Reshaping a Small Helical Binder Against a DNA Alkylation Repair Enzyme

A broad tryptophan dominates this site. It sits on the surface of a DNA alkylation repair enzyme from Flavobacteriaceae, with greasy side chains around it and an acidic glutamate close by. The binder is a 63-residue helical miniprotein. Every structure here is a computer model and every effect on binding an estimate from such models; none of it has been tested in the laboratory.

Target sequence: MSNHDTIPEDLQAWVAGTLVSKTNRLQKAGVIFSNPGMVAPLFNLAFSPEKLMSYKALLILEQVAVKKPEYLLESYHAFLDQLDTITEQRAIRPLAKITELMLLQCFKKKDPLFLEWFREEDLGKLTSQCFSWLLGPNKPAAKAFAMSSLYLLGIRFPWIHTELKALIENRYAGESPAFRARARHILPRLSDS
Starting binder sequence: MSEEAEKKALEIFIVLIKAAFGDKSILSDPEKAYKYLEEQGFDSNVIKVSLDLIARWIKGAKQ

Predicted structure:
């Protein structure tokens, strides 16, 4: 069936009208599945100085990344040096999820397209950012996504697993239930023996 | 411990993580870490406080 999702005339107004509900975010992502050229302008909004616009753009992009992570690949790569400009905690969560999904393609699915785009220098930037999210004053879900991302990066750089294991074990009792649940999943896979 | 000191320690930890891609021993050798951070222009008192905090994060409550 043909879905004629029209590109909105005013992308900023369209993004500003986004409701945070899952249903609305999925509906907005549906427009992008029919119009993948919208991804690049959405990344420009995600990394613009307007905080609410940035957050809403990231919510939409997160839903696109779940189903069509390849649509984000070029833009995500182009903004790697700007990930640390997203400092608002509600916005860090969808960005951390997008990051996890990119790395999942690389190291769990071993997708050659993603592996070709993310060179060692890029993976270093992602490693630094994920440790910053894990250790910073972020919400439990963002920390959980960062933990998963560091696990995935450690498949390529085993020393990351050593550091990640130490951090998780040390913080376990003092962190949230969501952190502990993710840690219980990841710790058995952090072998350094 | 102040929120500012913890933010600085996180910044310094991230600098060390970046350096570890060239030499991972920087994460386990305090004298190497200190020297590297000094070369990056960090104040010696800031380095001392930050490395102590980082050690507590990675190696557990001390002590």
């Amino acid at each position: 069936m043909s879905n004629h999702d029209t590109i909105p005339e005013d992308l900023q107004a369209w993004v500003a009208g986004t409701l945070v509900s899952k249903t609305n975010r999925l509906q907005k992502a549906g427009v992008i599945f029919s119009n993948p050229g919208m991804v690049a302008p959405l990344f420009n909004l995600a990394f613009s100085p307007e905080k609410l616009m940035s957050y809403k753009a990231l919510l939409i992009l997160e839903q696109v990344a779940v189903k069509k992570p390849e649509y984000l690949l070029e833009s995500y790569h182009a903004f790697l040096d700007q990930l640390d400009t997203i400092t608002e905690q509600r916005a860090i969560r969808p960005l951390a999820k997008i990051t996890e999904l990119m790395l999942l393609q690389c190291f769990k699915k071993k997708d050659p397209l993603f592996l070709e785009w993310f060179r060692e220098e890029d993976l270093g930037k992602l490693t630094s950012q994920c440790f910053s999210w894990l250790l910073g004053p972020n919400k439990p879900a963002a920390k959980a996504f960062a933990m998963s991302s560091l696990y995935l990066l450690g498949i390529r750089f085993p020393w990351i697993h050593t550091e990640l294991k130490a951090l998780i074990e040390n913080r376990y009792a003092g962190e949230s239930p969501a952190f502990r649940a993710r840690a219980r999943h990841i710790l058995p896979r952090l072998s350094d023996s | 411990m102040s929120e500012e000191a913890e933010k600085k320690a996180l910044e310094i930890f991230i600098v060390l993580i970046k350096a570890a891609f060239g030499d991972k021993s920087i994460l386990s050798d305090p004298e190497k870490a200190y020297k590297y951070l000094e070369e990056q222009g960090f104040d010696s008192n800031v380095i001392k406080v930050s490395l102590d905090l980082i050690a507590r994060w990675i190696k557990g409550a001390k002590q």

The tryptophan is W159 of the target. Around it lie the target's F157, F131, L135 and L167, the acidic E163, and the polar S128 and N170. In the starting model, the binder's helix 1 supplied most of the contact: L10 met L135, F13 met F131, L135 and L167, I14 met F131 and S132, I17 met F131 and W159, and F21 reached G124, T127, F157 and W159. From helix 2, K24 and L27 touched W159. In helix 4, the backbone of R56 and W57 hydrogen-bonded to the target's N170. Each design below was compared with the incumbent, the best design so far, and replaced it only if it was predicted to be better.

Quick pass on L27->H, in helix 2: it was predicted to hurt binding badly, so the incumbent stayed. Leucine had rested against the target's W159 and E163. Histidine kept E163, adding a hydrogen bond to it, but lost W159. A likely reason is that a more polar ring was a poor trade for a greasy side chain beside tryptophan.

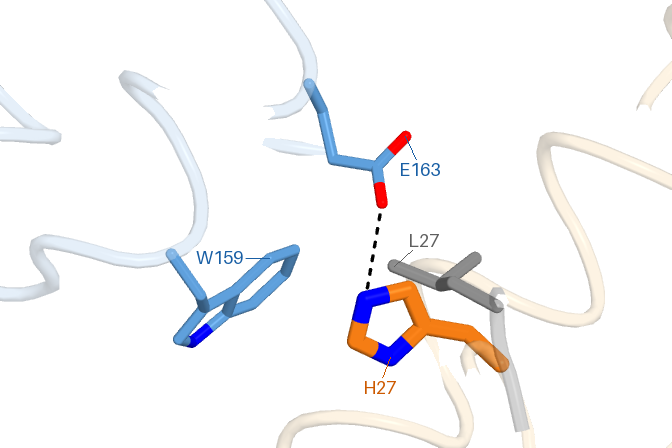
The L27->H swap in close-up, with the old side chain in gray, the new one in orange and the target's W159 and E163 in blue. In every panel, a dashed line is a polar contact in that particular model; a bond that most other predictions lack is treated as absent in the text.

The verdict on L10->H with F21->M, both in helix 1, was much reduced binding, as predicted, and neither swap was kept. H10 still touched the target's L135, and M21 still touched G124, T127, F157 and W159. The contact lists therefore don't explain the drop. Perhaps losing the aromatic ring at 21 mattered, but the pair can't say which swap did the damage.

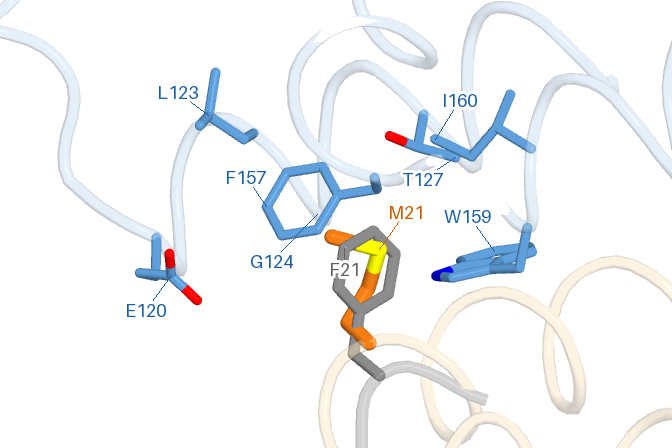
The F21->M swap beside the target's L123, G124, T127, F157 and W159.

The G60->I variant's predicted affinity for the target decreased sharply, and the incumbent held its place. G60 sits in a loop, where it had only grazed the target's N170. The new isoleucine found no lasting contact of its own, although the binder's I17 and F21 each gained some nearby. Those gains don't account for the result. One possibility is that the loop needed glycine's small size and flexibility.

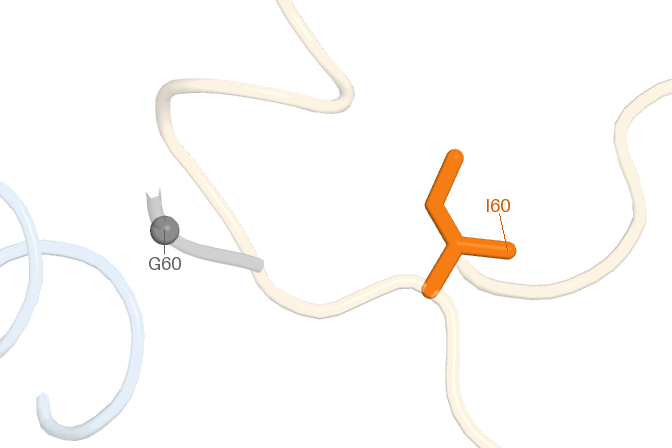
The G60->I swap, with the old binder laid onto the new pose and no target residue close enough to be drawn.

Quick pass on F13->I, in the middle of helix 1: predicted to hurt binding by a wide margin, and not carried forward. Phenylalanine had filled the space between the target's F131, L135 and L167. The model could not place the isoleucine reliably, so its contacts can't be read. The likeliest reason is that a smaller side chain without a ring filled this greasy pocket less well.

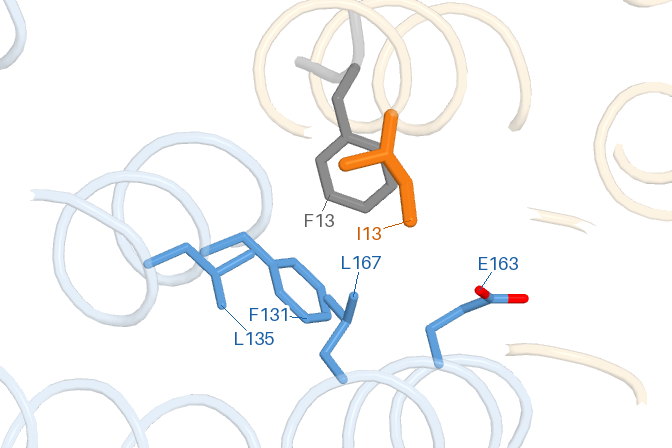
The F13->I swap near the target's F131, L135, E163 and L167.

The verdict on F13->Y with I17->R, again in helix 1, was strongly reduced binding in the prediction, so the incumbent remained. F13 had met the target's F131, L135 and L167, while I17 had met F131 and W159. Neither replacement settled into a dependable position. Arginine's charge probably suited that greasy surface poorly, but with two swaps made together, the effect of tyrosine stayed hidden.

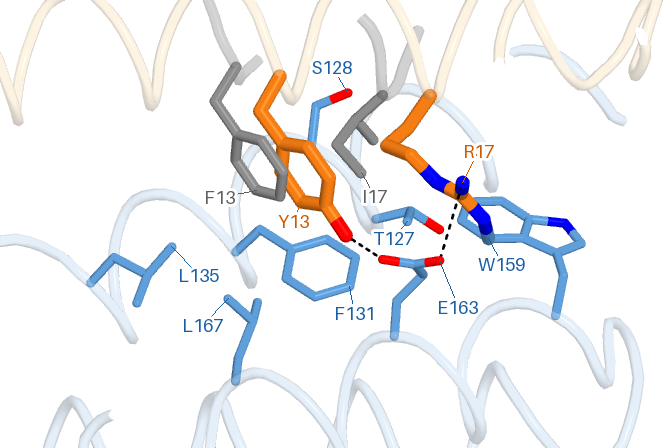
The F13->Y and I17->R swaps near the target's F131, L135, W159, E163 and L167.

The K24->P variant's affinity for the target increased in the prediction, and it became the new incumbent. K24 lies near the start of helix 2, and both the lysine and the proline rested on the target's W159. Elsewhere, the binder's I58 picked up L135, and its K59 formed a salt bridge with E163. Proline is rigid and uncharged, which may suit a spot against tryptophan near the start of a helix.

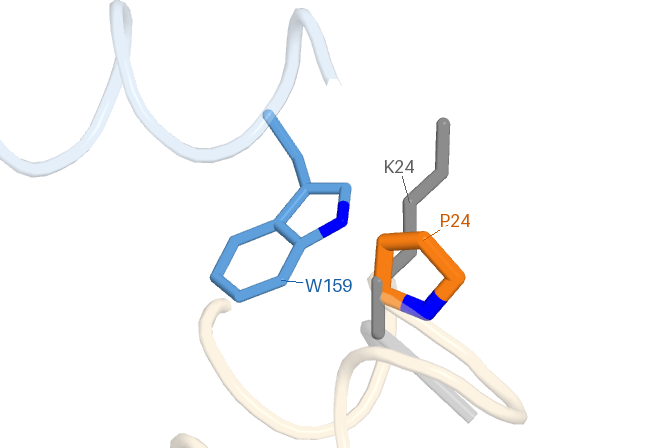
The K24->P swap against the target's W159.

Quick pass on K18->R, in helix 1: it seemed neutral for predicted binding, and the incumbent was kept. Lysine had touched the target's S128. Arginine touched S128 too, and also G124 and K125. The extra contact brought no clear predicted gain, perhaps because arginine's positive charge came close to that of the target's K125.

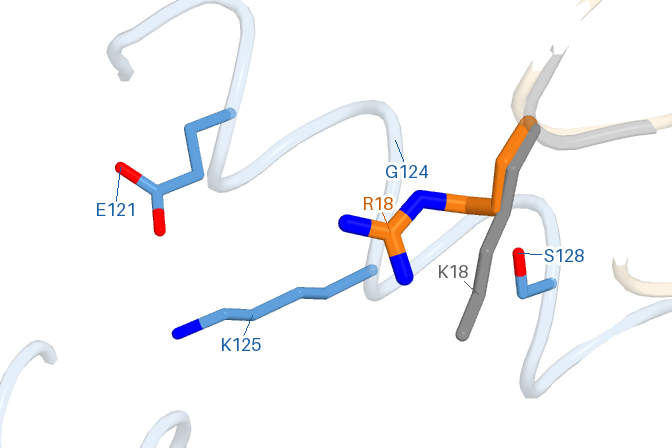
The K18->R swap near the target's E121, G124, K125 and S128.

The verdict on F13->M, tried alone on the K24->P design, was much reduced binding, again a prediction, and phenylalanine stayed. In this incumbent, F13 touched the target's F131 and L135; methionine kept only L135. The binder's I58 also moved from L135 to A166. Methionine is greasy but has no ring, which may be why it couldn't replace phenylalanine beside F131.

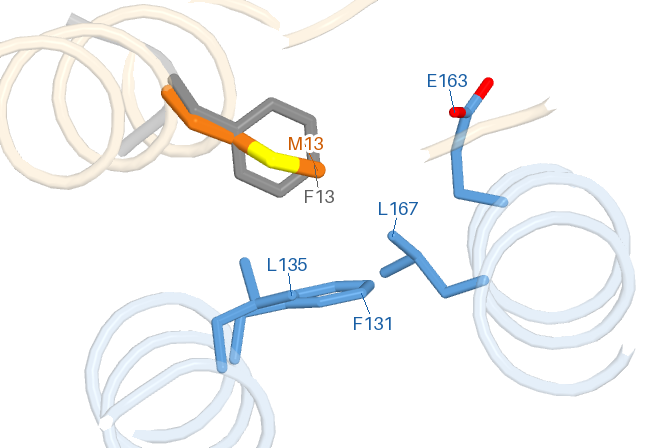
The F13->M swap near the target's F131, L135, E163 and L167.

The affinity of the variant carrying L10->I and I14->A was predicted to increase, and both swaps joined the incumbent. I10 kept the target's L135 and added S132. A14, much smaller than isoleucine, gave up F131 and only skimmed S128 and S132. The binder's W57 gained L135, while I58 lost L135 and K59 lost its salt bridge with E163. A better fit with less bulk at 14 is one plausible reading, but the two swaps were never separated.

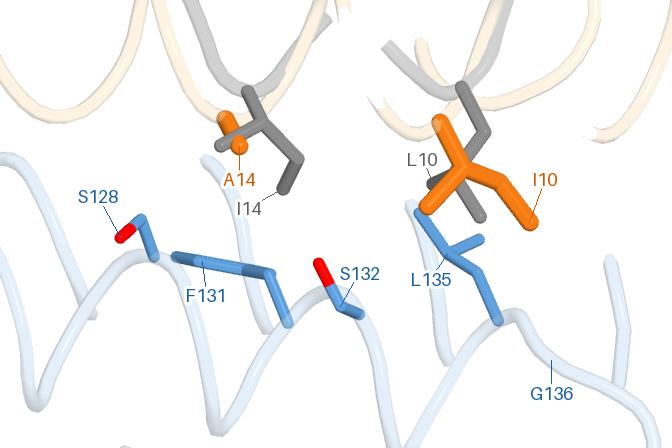
The L10->I and I14->A swaps near the target's S128, F131, S132 and L135.

Quick pass on A20->Y with I58->V, one in helix 1 and one in helix 4: predicted to hurt binding greatly, so neither was kept. A20 had lain against the target's W159, and the backbone of I58 had hydrogen-bonded to N170. Neither new residue could be placed with confidence. Tyrosine's bulk may have been too much beside W159, though the pairing leaves the share of each swap open.

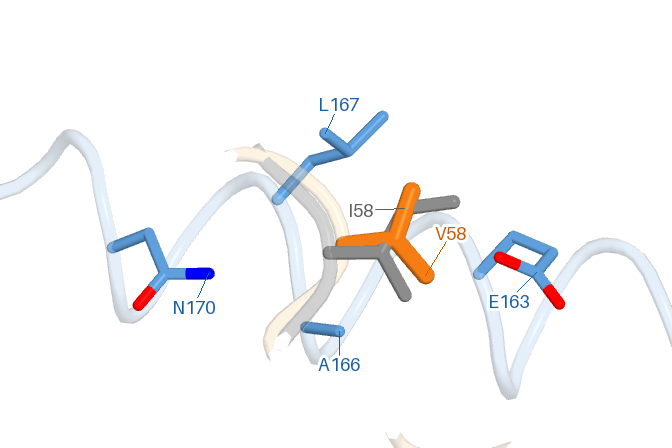
The I58->V swap near the target's E163, A166, L167 and N170.

The verdict on A20->V, made by itself, was far weaker binding in the prediction, and the incumbent stood. Valine still touched the target's W159, but the binder's P24 lost its own contact with that tryptophan. The simplest inference is that the larger side chain took up room that P24 needed against the same ring.

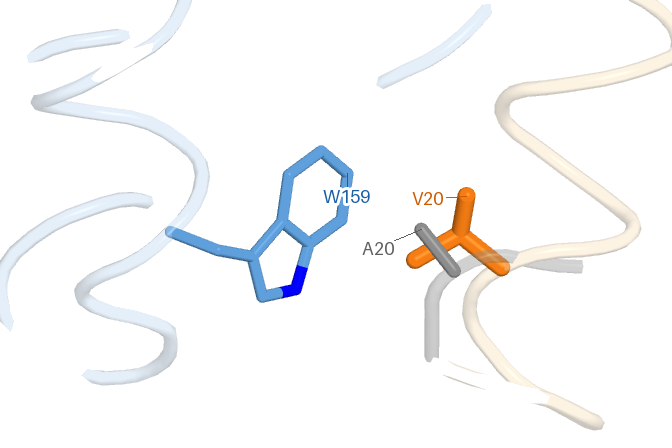
The A20->V swap beside the target's W159.

The F21->A variant's predicted affinity for the target decreased steeply, and phenylalanine was retained. F21, near the end of helix 1, had touched the target's L123, G124, T127, F157 and W159, a wider reach than any other binder residue had. Alanine had no dependable placement. It is far too small to fill the same space, which probably left the aromatic patch poorly covered.

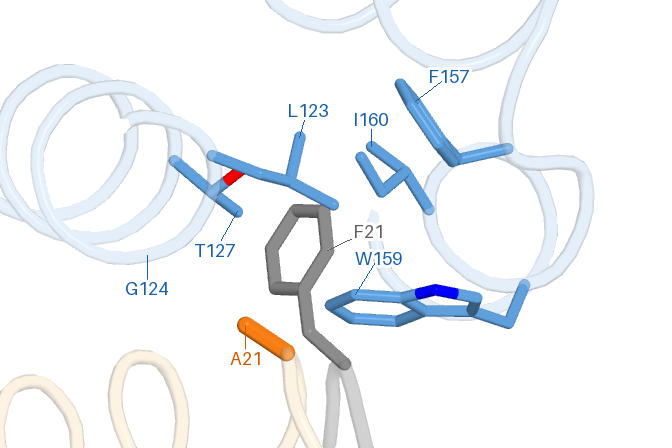
The F21->A swap near the target's L123, G124, T127, F157 and W159.

Quick pass on A14->V with K62->F: predicted to hurt binding, though less severely than many of the swaps above, and the incumbent went on unchanged. V14 made fuller contact with the target's S128 and S132 than alanine had, and the binder's I58 gained L167. K62, in a loop, had no lasting contact before or after. More touching did not mean better predicted binding. Exposing a greasy ring at 62 may have cost something, but the pair doesn't settle it.

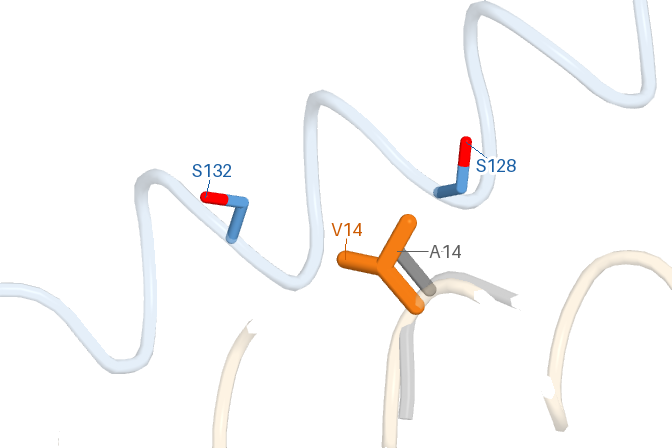
The A14->V swap beside the target's S128 and S132.

The verdict on F13->V with A20->E, both in helix 1, was greatly reduced binding, by prediction, and both were dropped. F13 had spanned the target's F131, L135 and L167, and A20 had met W159. Neither replacement took up a trustworthy position. Valine is small for the first site and glutamate is charged for the second, so either could have contributed.

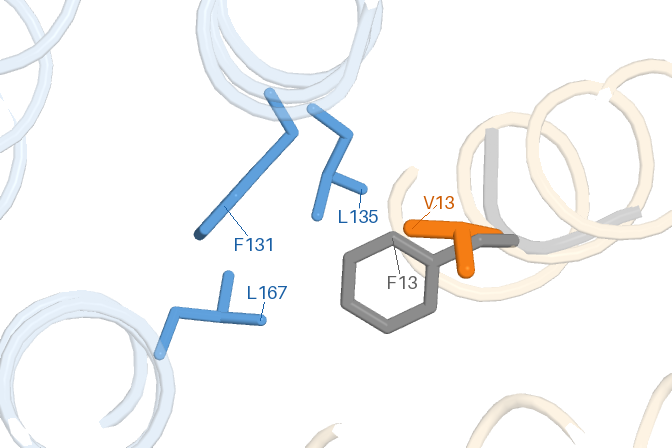
The F13->V swap, with the variant laid onto the earlier design's pose, near the target's F131, L135 and L167.

The affinity of the F13->Y variant, with no second swap this time, was predicted to increase, and tyrosine entered the incumbent. Y13 kept the target's F131 and L135, gave up L167, and gained a hydrogen bond to E163. The binder's K59 also regained its salt bridge with E163, and I58 regained L135, while W57 lost it. Tyrosine probably worked because it kept the aromatic ring and added a polar group near an acidic residue. The earlier failure with tyrosine also carried I17->R, which now looks the likelier culprit, although the rest of the binder had changed too.

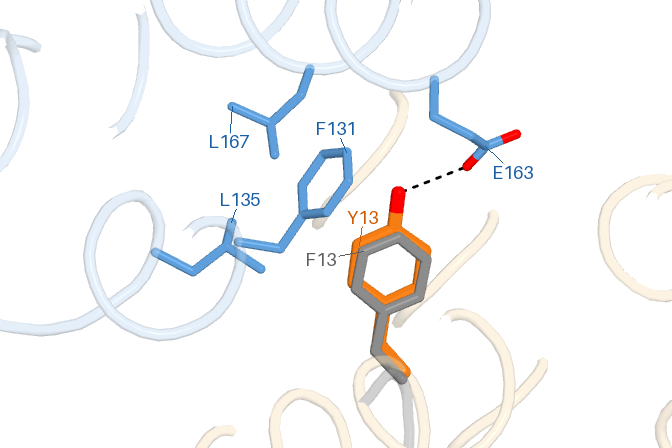
The F13->Y swap near the target's F131, L135, E163 and L167.

Quick pass on A14->V with L27->Q: it was predicted to hurt binding severely, so the incumbent kept both of its residues. V14 again met the target's S128 and S132 more fully. Q27 held on to W159 and E163 and even added a hydrogen bond to E163. On contacts alone, this should have looked attractive. Glutamine's polarity may have been costly against tryptophan, but the blame can't be divided between the two swaps.

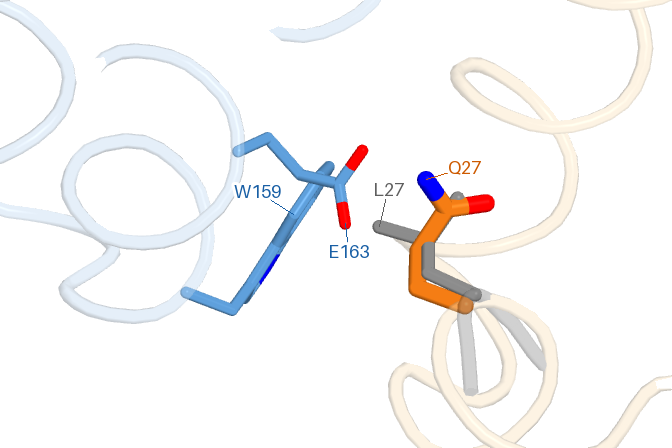
The L27->Q swap near the target's W159 and E163.

The verdict on I10->E with L27->M was a large predicted loss of binding, and the incumbent survived. M27 kept the target's W159 and E163, but E10 lost the contacts that isoleucine had made with S132 and L135. Elsewhere in the binder, Y13 lost its hydrogen bond to E163, K18 lost S128, and the backbone of W57 lost its bond to N170. A charged side chain facing leucine is the more obvious suspect, though the swaps weren't tested apart.

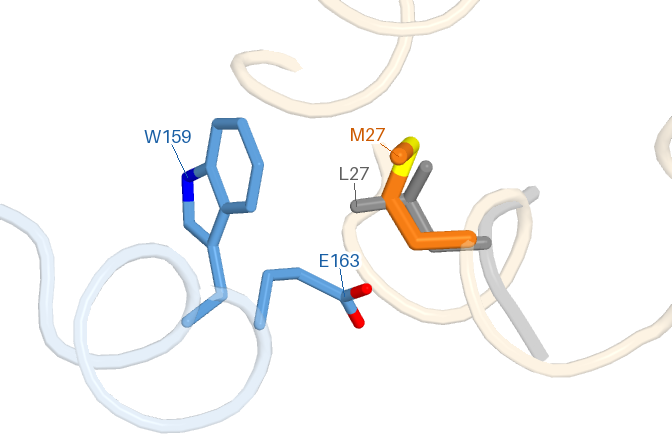
The L27->M swap near the target's W159 and E163.

The I17->V variant's affinity for the target was maintained in the prediction, and isoleucine stayed in the incumbent. Both side chains touched the target's T127, S128, F131 and W159; the only recorded loss was the binder's I10 letting go of S132. Valine is a slightly smaller greasy side chain, which fits with so little having changed.

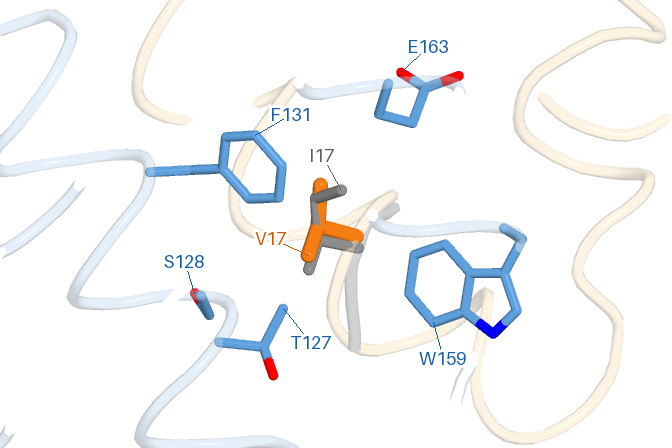
The I17->V swap near the target's T127, S128, F131, W159 and E163.

The overall best design was therefore the one that carried K24->P, L10->I, I14->A and F13->Y together. It was predicted to bind far better than the starting design, and its modeled interface was confident.

Final binder sequence: MSEEAEKKAIEIYAVLIKAAFGDPSILSDPEKAYKYLEEQGFDSNVIKVSLDLIARWIKGAKQ

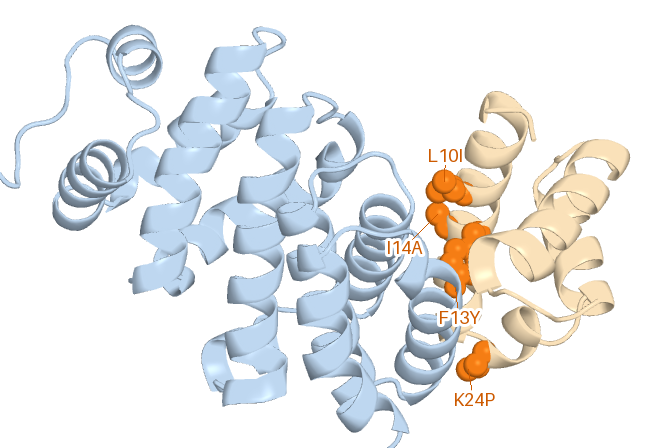
The whole final complex, with the target in pale blue, the binder in pale orange and the side chains that differ from the start as orange spheres.

For this target, the predictions favored a binder whose first helix lays a greasy, partly aromatic face across the region from L135 to W159. Position 21 favored phenylalanine: alanine alone was predicted to be far worse, and so was methionine alongside another swap. Position 13 favored an aromatic ring. Isoleucine and methionine each failed there alone in the predictions, while tyrosine added a bond to E163. Position 17 accepted isoleucine or valine, and arginine fared badly in a pair.

Position 20 favored alanine, since even valine was predicted to cost a great deal. Position 10 favored a greasy side chain: isoleucine arrived in a favorable pair, whereas histidine and glutamate appeared only in unfavorable ones. Alanine at 14 rests on similarly paired evidence. Lysine and arginine were about equal at 18.

In helix 2, proline at 24 was favored on its own, and leucine at 27 remained the best choice seen. Histidine failed there alone, while glutamine and methionine were tried only in pairs. In helix 4, the backbone of W57 and I58 bonded to N170 and K59 paired with E163, so that segment is best disturbed cautiously. Glycine was favored at 60.

What to avoid, on these predictions, is bulk at 20, charge on the greasy face of helix 1, and the loss of the rings at 13 and 21. A new contact or hydrogen bond is also no guarantee: several designs gained one and were still predicted to bind worse.